Designing a nanobody against Cas2

The target is the CRISPR-associated endonuclease Cas2 from Micromonosporaceae.

Target sequence: MQPSWWTVTFDLPDDRDRRQLTTLLRRHGVRVLYSVFTIHIGDAHLDRLLAASAERFTGGGHLLALPSCPDCETAGYGVPLEVLPEQGWAGW

Starting nanobody, numbered sequentially along the chain: QVQLQESGGGLVQAGGSLRLSCAASGRISNINRMGWYRQAPGKERELVATITSDGSTNYADSVRGRFTIARDNAKNTVYLQMNSLNPEDTAVYYCNANDLDRRIYWLGVYWGQGTQVTVSS

The two are predicted to dock like this:
Amino acid sequence: MQPSWWTVTFDLPDDRDRRQLTTLLRRHGVRVLYSVFTIHIGDAHLDRLLAASAERFTGGGHLLALPSCPDCETAGYGVPLEVLPEQGWAGW
Amino acid sequence: QVQLQESGGGLVQAGGSLRLSCAASGRISNINRMGWYRQAPGKERELVATITSDGSTNYADSVRGRFTIARDNAKNTVYLQMNSLNPEDTAVYYCNANDLDRRIYWLGVYWGQGTQVTVSS
């Protein structure tokens, strides 16, 4: 499988769930906002990651994964929590 | 969002049987896994049984052979048949479902409000 970049965000009401999901997602990429990750993963691994993520939702919640454009610039206000060395960054 | 509604709980004597139902409603994409969990007073919530959309099941050791999980995919409903009940089965039983929309990789994990099961000695 050829890995690609994904933007993953989640909305979990339980603090312990958020910490445990953060630990899992950091194995595959970087945390750009408190609940937003950029991860590098193949499609088959993404399916397994989604199944593993669901096990951390002991208080329920939602997760969205969107494919990232590898040639696009990312823009934001401020400095992300963790720096992405392979993406363009335009902030103000 | 998806709402889960449990039913079928109640008071039953030891050795008796109950059947729980849980229906999912709302904006459902594809519920690929449903299950039952339980929580006794002062204890953490524990898994009872799960079933995938393809019919694969998993049971906690404490209920294997006594409880049977089944689902009706067309109605997005899961059932738990509980036989040979004992007082240790007394708990609030919660329905759980995972809804996955693979077009946009939207994952939701939902819980019901729970139904009380009380097994008298």
């Amino acid at each position: 499988m050829q890995p690609s970049w994904w933007t993953v965000t989640f909305d979990l009401p339980d603090d312990r769930d958020r910490r445990q999901l953060t630990t899992l997602l950091r194995r595959h990429g970087v945390r750009v906002l408190y609940s937003v990750f950029t991860i590098h993963i193949g499609d088959a691994h993404l399916d397994r990651l989604l199944a593993a993520s669901a096990e951390r939702f002991t208080g329920g919640g939602h997760l969205l994964a969107l494919p990232s454009c590898p040639d696009c610039e990312t823009a934001g206000y401020g400095v992300p929590l963790e720096v992405l060395p392979e993406q363009g960054w335009a902030g103000w | 969002q998806v709402q889960l509604q449990e039913s079928g709980g109640g008071l039953v004597q030891a050795g008796g049987s109950l059947r729980l139902s849980c229906a999912a409603s709302g904006r459902i994409s594809n519920i690929n896994r449903m299950g039952w969990y339980r929580q006794a007073p002062g204890k953490e919530r524990e898994l009872v049984a799960t079933i995938t959309s393809d019919g694969s099941t998993n049971y906690a050791d404490s209920v294997r052979g006594r409880f049977t999980i089944a689902r009706d995919n067309a109605k997005n409903t899961v059932y738990l048949q509980m036989n040979s009940l004992n007082p240790e089965d007394t708990a609030v039983y919660y329905c759980n479902a995972n809804d996955l929309d693979r077009r946009i990789y939207w994952l939701g994990v939902y819980w019901g409000q729970g139904t009380q099961v009380t097994v008298s000695s």

All structures and binding outcomes here are computed predictions, not measurements.

Swap in Tyr110Lys and the nanobody ends up a far weaker predicted binder. In the starting design, our first incumbent, Tyr110 of the CDR3 loop lies against target His62 and hydrogen bonds to it. With lysine there, no reliable bound structure emerges. A flexible, charged chain may be a poorer neighbor for this histidine than an aromatic ring, and the candidate is dropped.

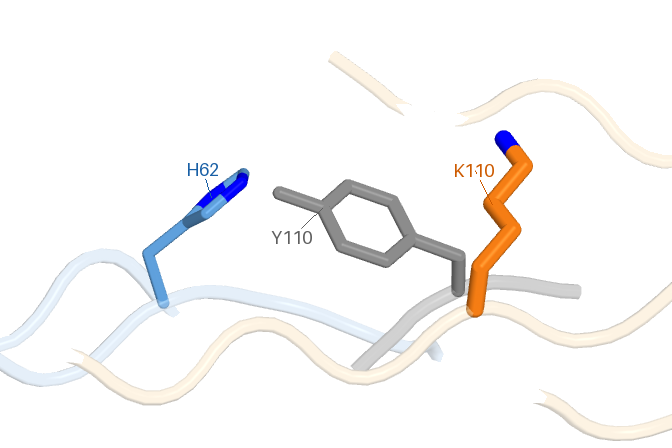
Tyr110Lys beside target His62, with the old side chain gray, the new one orange and the target blue. Here and below, any dashes link polar atoms that lie close in one sampled model; the text follows the consensus of the predictions, so the two can differ.

Consider Arg33Pro/Leu100Pro/Gly108Leu, which worsens predicted binding sharply. In the incumbent, Arg33 in CDR1 forms a salt bridge with target Glu55. In CDR3, Leu100 grazes target Leu50, and Gly108 grazes target Gly61 and His62. The candidate cannot be placed with confidence. Prolines restrict the backbone and could distort both loops, but the three effects cannot be separated here.

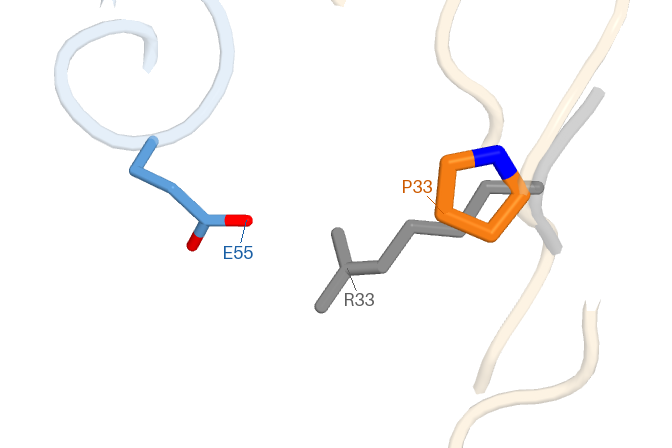
Arg33Pro near target Glu55, with the candidate laid onto the earlier design's pose.

Predicted affinity following Gly108Leu alone turns out much lower. The light contact with target Gly61 and His62 gives way to an uncertain complex, so this substitution does harm even without the prolines. Glycine may be needed because space is tight or because the backbone takes a shape that other residues resist. A residue can matter while making very little contact.

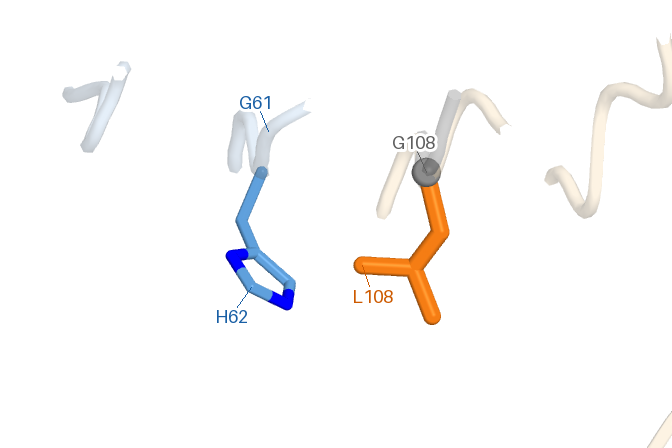
Gly108Leu beside target Gly61 and His62.

With Arg33Lys, the candidate is predicted to rank alongside the incumbent. Lysine keeps the salt bridge to target Glu55, which suggests that either positive side chain serves in this setting. With nothing gained, Arg33 stays.

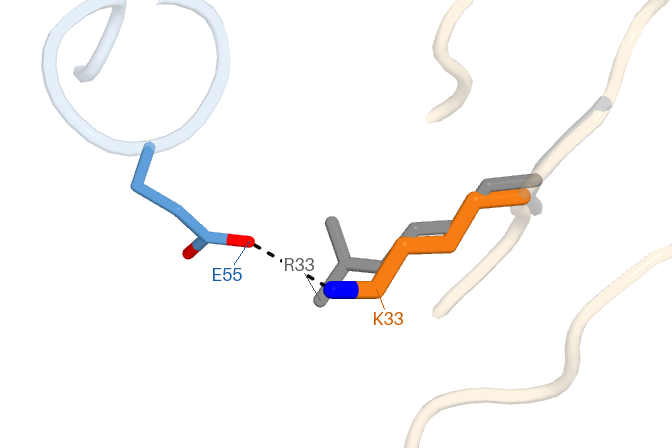
Arg33Lys beside target Glu55.

Swap in Leu100Ile and the nanobody is expected to bind more weakly. Leu100 only brushes target Leu50, yet its isomer leaves the binding mode unresolved. That small contact does not explain the loss, though isoleucine branches closer to the backbone and might alter the shape of CDR3. The starting design remains the incumbent.

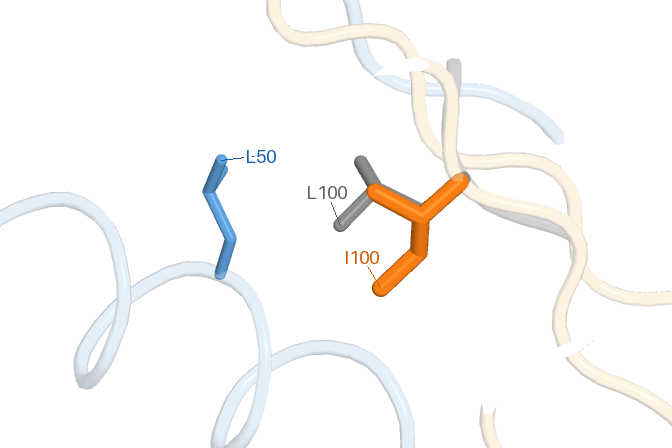
Leu100Ile near target Leu50.

Consider Asn32Ile/Tyr105Lys/Val109Ile, which greatly improves predicted binding. In CDR1, Asn32 has no steady partner, whereas Ile32 rests on target Ala54 and Glu55. In CDR3, Lys105 preserves the tyrosine's packing against target Trp6, Leu46, Leu50 and Ala65 and its backbone hydrogen bond with that alanine, while adding salt bridges to target Asp43 and Asp47. Lysine seems well suited here, with a hydrocarbon stem for the nonpolar patch and a charged tip for the acids beside it.

Ile109 keeps the valine's contact with target Phe57 and its backbone bond with target Gly61, and trades target Ala54 for Thr58 and Gly60. Elsewhere, binder Arg33 exchanges its salt bridge to target Glu55 for packing and a hydrogen bond to that residue's backbone. Binder Asn98 gains a bond to the backbone of target Ala54, while framework Trp111 loses one to target Phe57. No single substitution can take the credit from this comparison, and all three pass into the new incumbent.

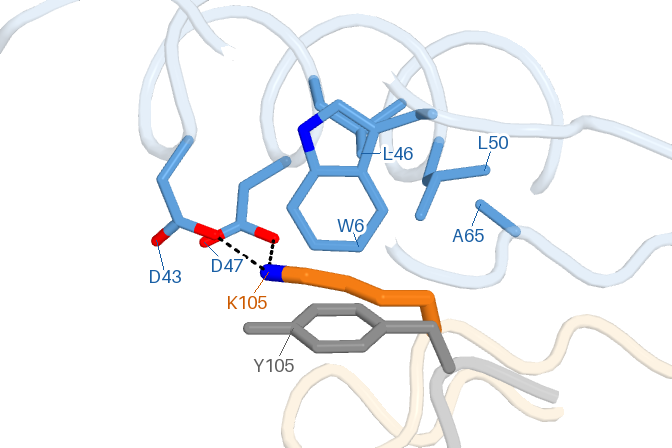
Tyr105Lys among target Trp6, Asp43, Leu46, Asp47, Leu50 and Ala65.

Computed affinity following Arg33Lys/Leu100Ile/Gly108Thr turns out far lower. In the incumbent, Arg33 holds the backbone of target Glu55, Leu100 now sits against target Leu50 and Ala51, and Gly108 still skims target Gly61 and His62. The candidate has no dependable placement. Earlier results make positions 100 and 108 suspects, and lysine's earlier neutrality at 33 may not hold now that the arginine has a different job.

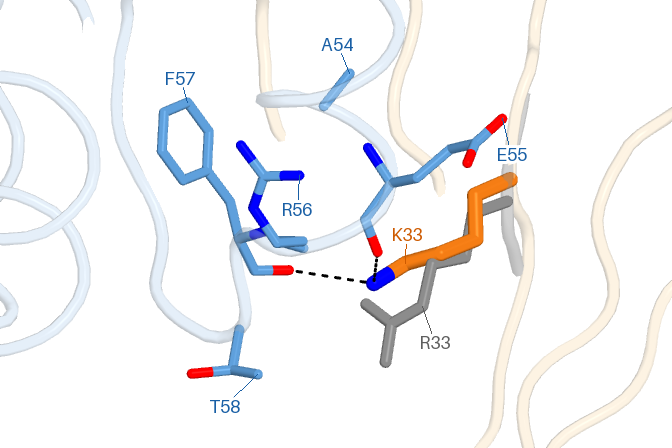
Arg33Lys beside the target stretch from Ala54 to Thr58.

With Leu107Tyr, the candidate is expected to rank far below the incumbent. Leu107 in CDR3 nestles against target Ser53, Ala54 and Leu63, and its backbone hydrogen bonds with that of Leu63. Tyrosine yields no convincing complex. Its larger ring and polar tip probably fit poorly where the target's helix meets its strand, which could also disturb the backbone pairing.

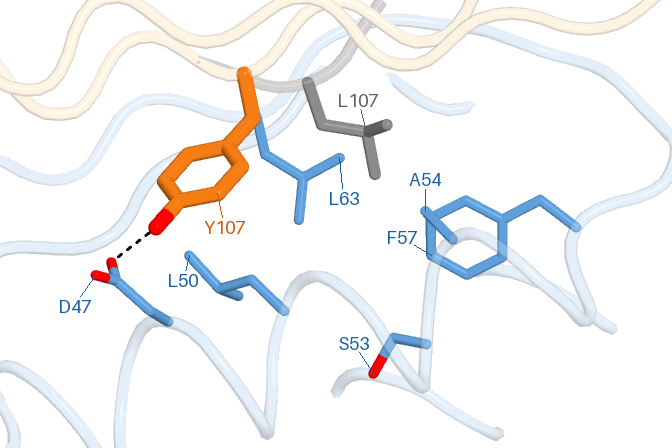
Leu107Tyr among target Leu50, Ser53, Ala54, Phe57 and Leu63.

Swap in Ser29Phe/Trp106Tyr/Gly108Thr and the modelled nanobody ends up a much weaker binder. Ser29 in CDR1 has no lasting contact, while Trp106 in CDR3 covers target His62 and Leu64. The candidate's position on the target is uncertain. A smaller ring at 106 may cover that strand less well, but losing Gly108 could be enough by itself.

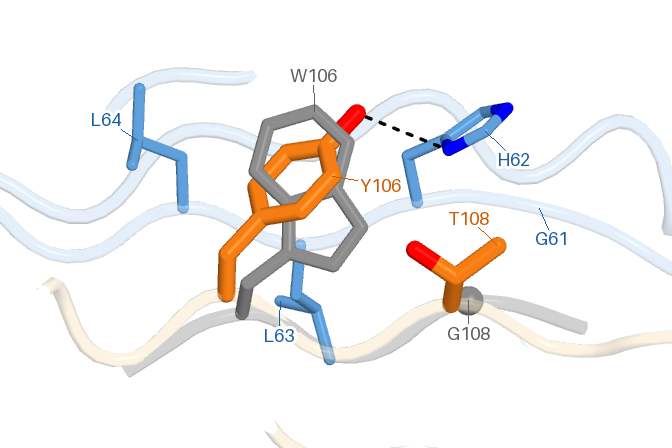
Trp106Tyr and Gly108Thr along target Gly61, His62, Leu63 and Leu64.

Consider Ile32Asn/Lys105Tyr/Trp106Lys, which severely worsens computed binding. Two substitutions restore starting residues, removing the isoleucine that meets target Ala54 and Glu55 and the charge that pairs with target Asp43 and Asp47. The third takes away the ring over target His62 and Leu64. No trustworthy complex results, and any of these losses could contribute.

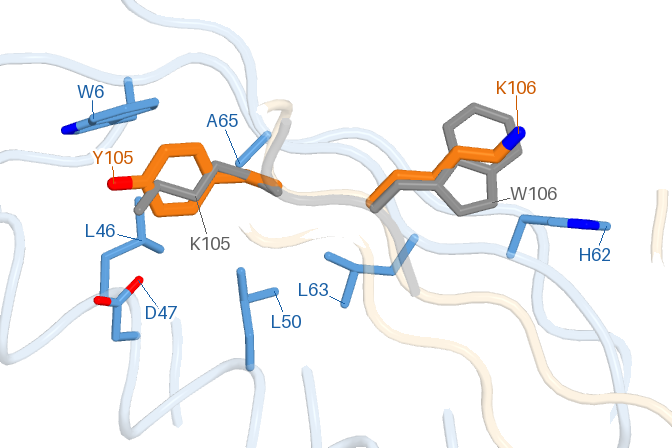
Lys105Tyr and Trp106Lys near target Trp6, Leu46, Asp47, Leu50, His62 and Ala65.

Modelled affinity following Ile32Leu/Gly108Leu/Tyr110Phe turns out much lower. Leucine at 32 reshapes the side chain facing target Ala54 and Glu55, and phenylalanine at 110 removes the hydroxyl available to target His62. The candidate finds no well-defined binding mode. Those two substitutions are chemically mild, so suspicion falls on Gly108Leu, which is damaging alone in the starting design.

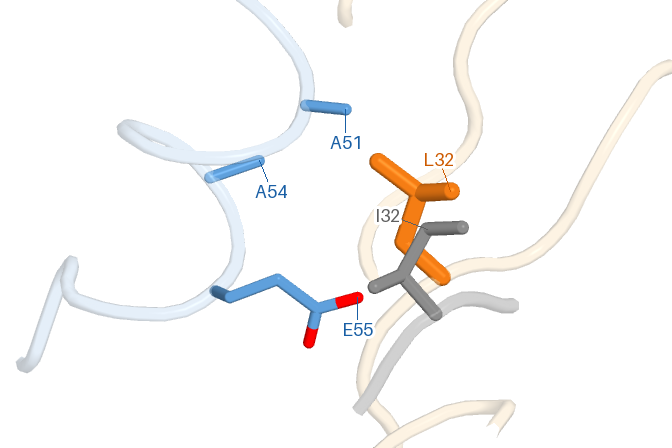
Ile32Leu near target Ala51, Ala54 and Glu55.

With Leu100Arg, the candidate is predicted to fall far below the incumbent. Leucine's packing against target Leu50 and Ala51 is replaced by contact and a salt bridge with target Asp47. The rest of the interface shifts too: binder Arg45, Ile104 and Leu107 gain contacts with target Thr58, Leu64 and Leu50, respectively. However, binder Ile32 leaves target Ala54, and binder Arg33 and Asn98 lose their bonds to the helix backbone. The new salt bridge apparently cannot repay the lost fit along the target helix.

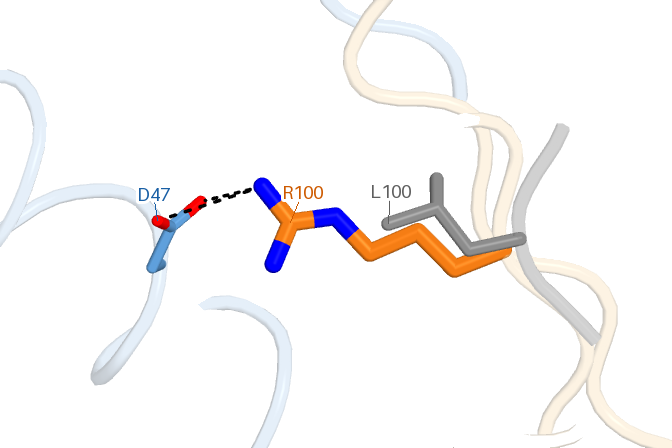
Leu100Arg beside target Asp47, with the old binder laid onto the new pose.

Swap in Arg102Tyr and the nanobody ends up a stronger predicted binder. This CDR3 arginine forms a salt bridge with target Asp47 in the starting design, but in the incumbent it only brushes target Asp47 and Ala51. Tyrosine packs against that aspartate. Since binder Lys105 already supplies a countercharge, a ring may be more useful here than a second positive group. Binder Tyr110 loses its contacts with target His62, so these appear dispensable in this setting. The candidate becomes the incumbent.

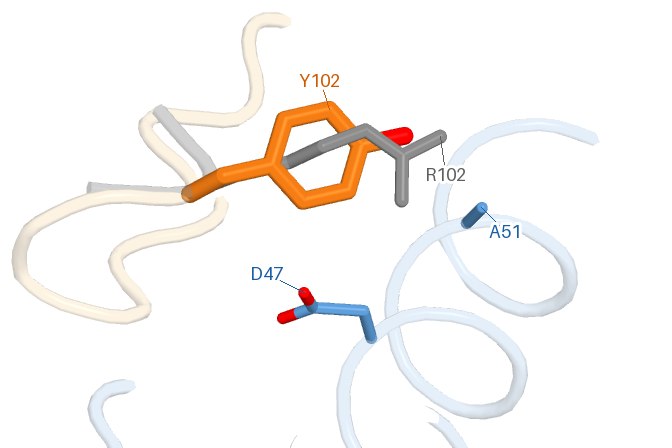
Arg102Tyr near target Asp47 and Ala51.

Consider Tyr102Ile/Leu107Asp/Ile109Pro, which is expected to worsen binding greatly. The ring against target Asp47 is gone, and a negative charge replaces the leucine beside target Ser53 and Ala54. Proline, which has no amide hydrogen, lands where the binder's backbone pairs with target Gly61. Each is a plausible reason why no reliable complex appears.

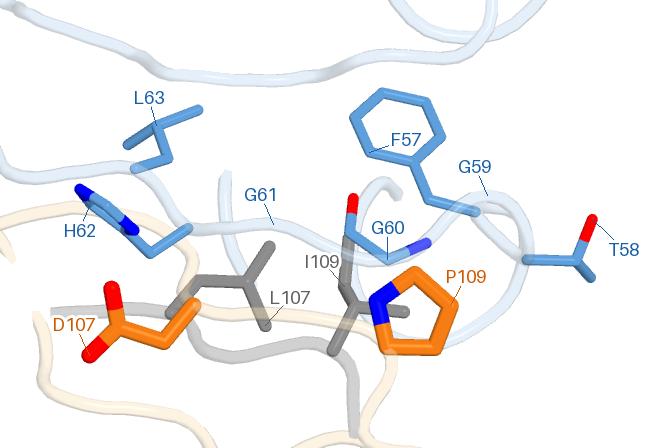
Ile109Pro and Leu107Asp along target Phe57 to Leu63, with the candidate laid onto the earlier design's pose.

Predicted affinity following Arg33Gly/Asn98Gln/Ile109Phe turns out far lower. In the incumbent, Arg33 bonds to the target backbone at Glu55 and Phe57, and Asn98 in CDR3 does so at Ala54 and Phe57. Ile109 fits against target Phe57, Thr58 and Gly60. Glycine removes the first side chain, glutamine lengthens the second and phenylalanine enlarges the third. Together they may spoil the fit where the target helix ends, though the candidate's structure is too uncertain to show how.

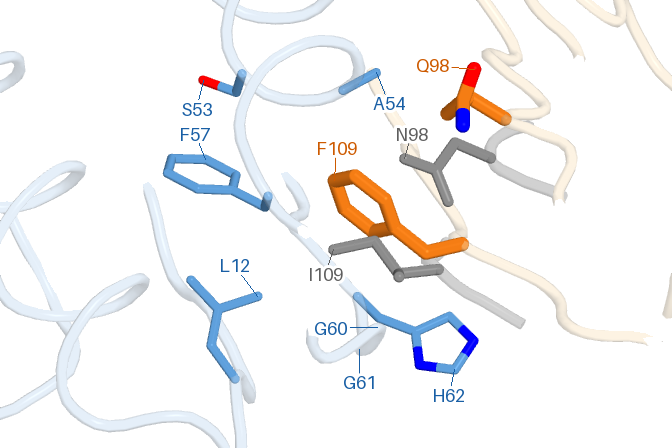
Ile109Phe and Asn98Gln near target Leu12, Ala54, Phe57, Gly60 and Gly61.

With Ile32Asn, the candidate is predicted to rank below the incumbent. Asparagine gives up the packing against target Ala54 and Glu55. Binder Arg33 returns from packing on that glutamate to a salt bridge with it, and both Arg33 and Asn98 lose their bonds to the backbone of target Phe57. Binder Tyr102 gains contact with target Leu50, and binder Tyr110 regains its bond to target His62, without making up the difference. This reversal isolates a contribution from Ile32, perhaps partly through positioning its neighbors.

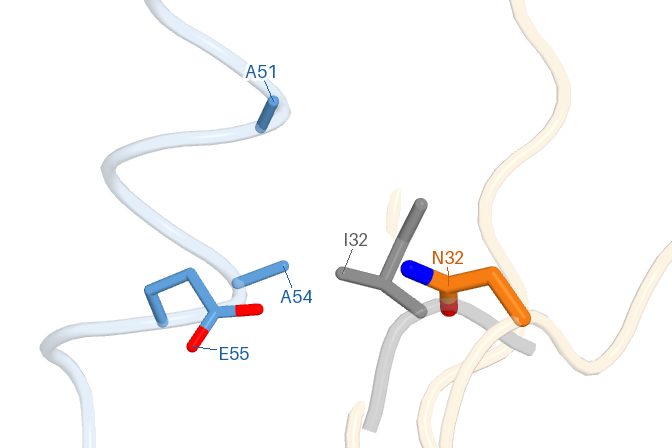
Ile32Asn near target Ala51, Ala54 and Glu55.

Swap in Asn98Tyr/Trp106Ser/Leu107Phe and the nanobody is expected to bind far more weakly. Bulky rings replace two side chains that sit against target Ala54, while serine removes most of the cover over target His62 and Leu64. No clear bound arrangement emerges. Crowding at 107 would agree with the tyrosine result there, but the three effects remain entangled.

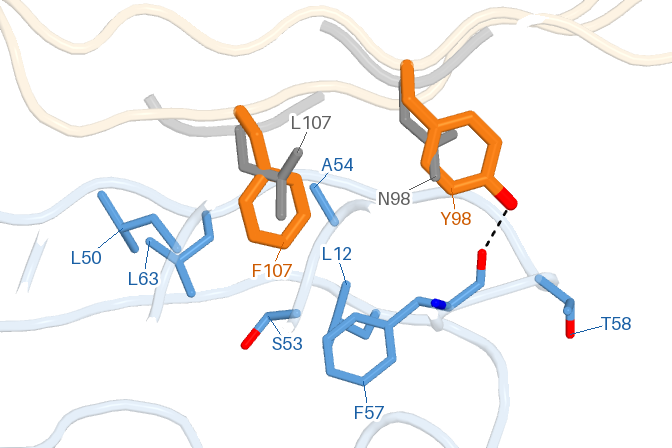
Leu107Phe and Asn98Tyr among target Leu50, Ser53, Ala54, Phe57 and Leu63.

The best design overall carries Asn32Ile/Arg102Tyr/Tyr105Lys/Val109Ile. It is predicted to bind far better than the starting nanobody, with a confidently modelled interface.

Final sequence: QVQLQESGGGLVQAGGSLRLSCAASGRISNIIRMGWYRQAPGKERELVATITSDGSTNYADSVRGRFTIARDNAKNTVYLQMNSLNPEDTAVYYCNANDLDYRIKWLGIYWGQGTQVTVSS

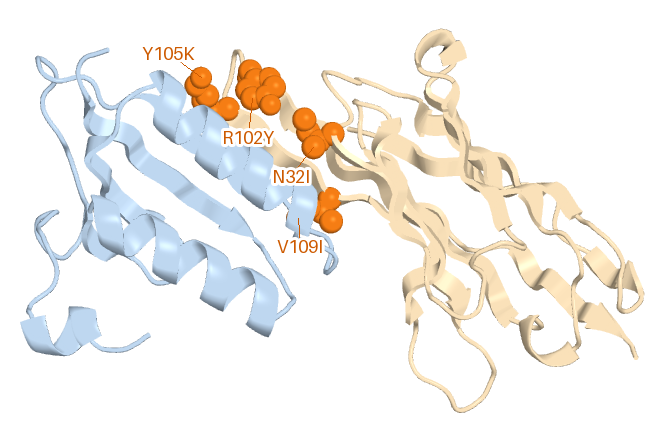
The whole final complex, with the target pale blue, the binder pale orange and the side chains that differ from the start as orange spheres.

Against this target, the predictions favor a CDR3 whose backbone at 105, 107 and 109 pairs with target Ala65, Leu63 and Gly61. Along that stretch, the favored design has lysine at 105 to cross a nonpolar patch and reach target Asp43 and Asp47, a large aromatic at 106 over target His62 and Leu64, leucine at 107, glycine at 108 and a branched aliphatic residue at 109. The preferences at 105, 106 and 109 are less certain, because those positions change only in combination with others.

Along the target helix, the predictions favor nonpolar packing from binder Ile32 and Leu100, and a tyrosine ring at 102 against target Asp47. Binder Arg33 and Asn98 supply hydrogen bonds to the target backbone where the helix ends, with framework Trp111 holding target Thr58 nearby.

They disfavor bulk at 107 or 108, isoleucine or arginine at 100, asparagine at 32 and, at least in the starting design, lysine at 110. Combinations that put proline into the contacting loops also fare badly. An added salt bridge appears worthwhile only when the packing and backbone hydrogen bonds around it survive.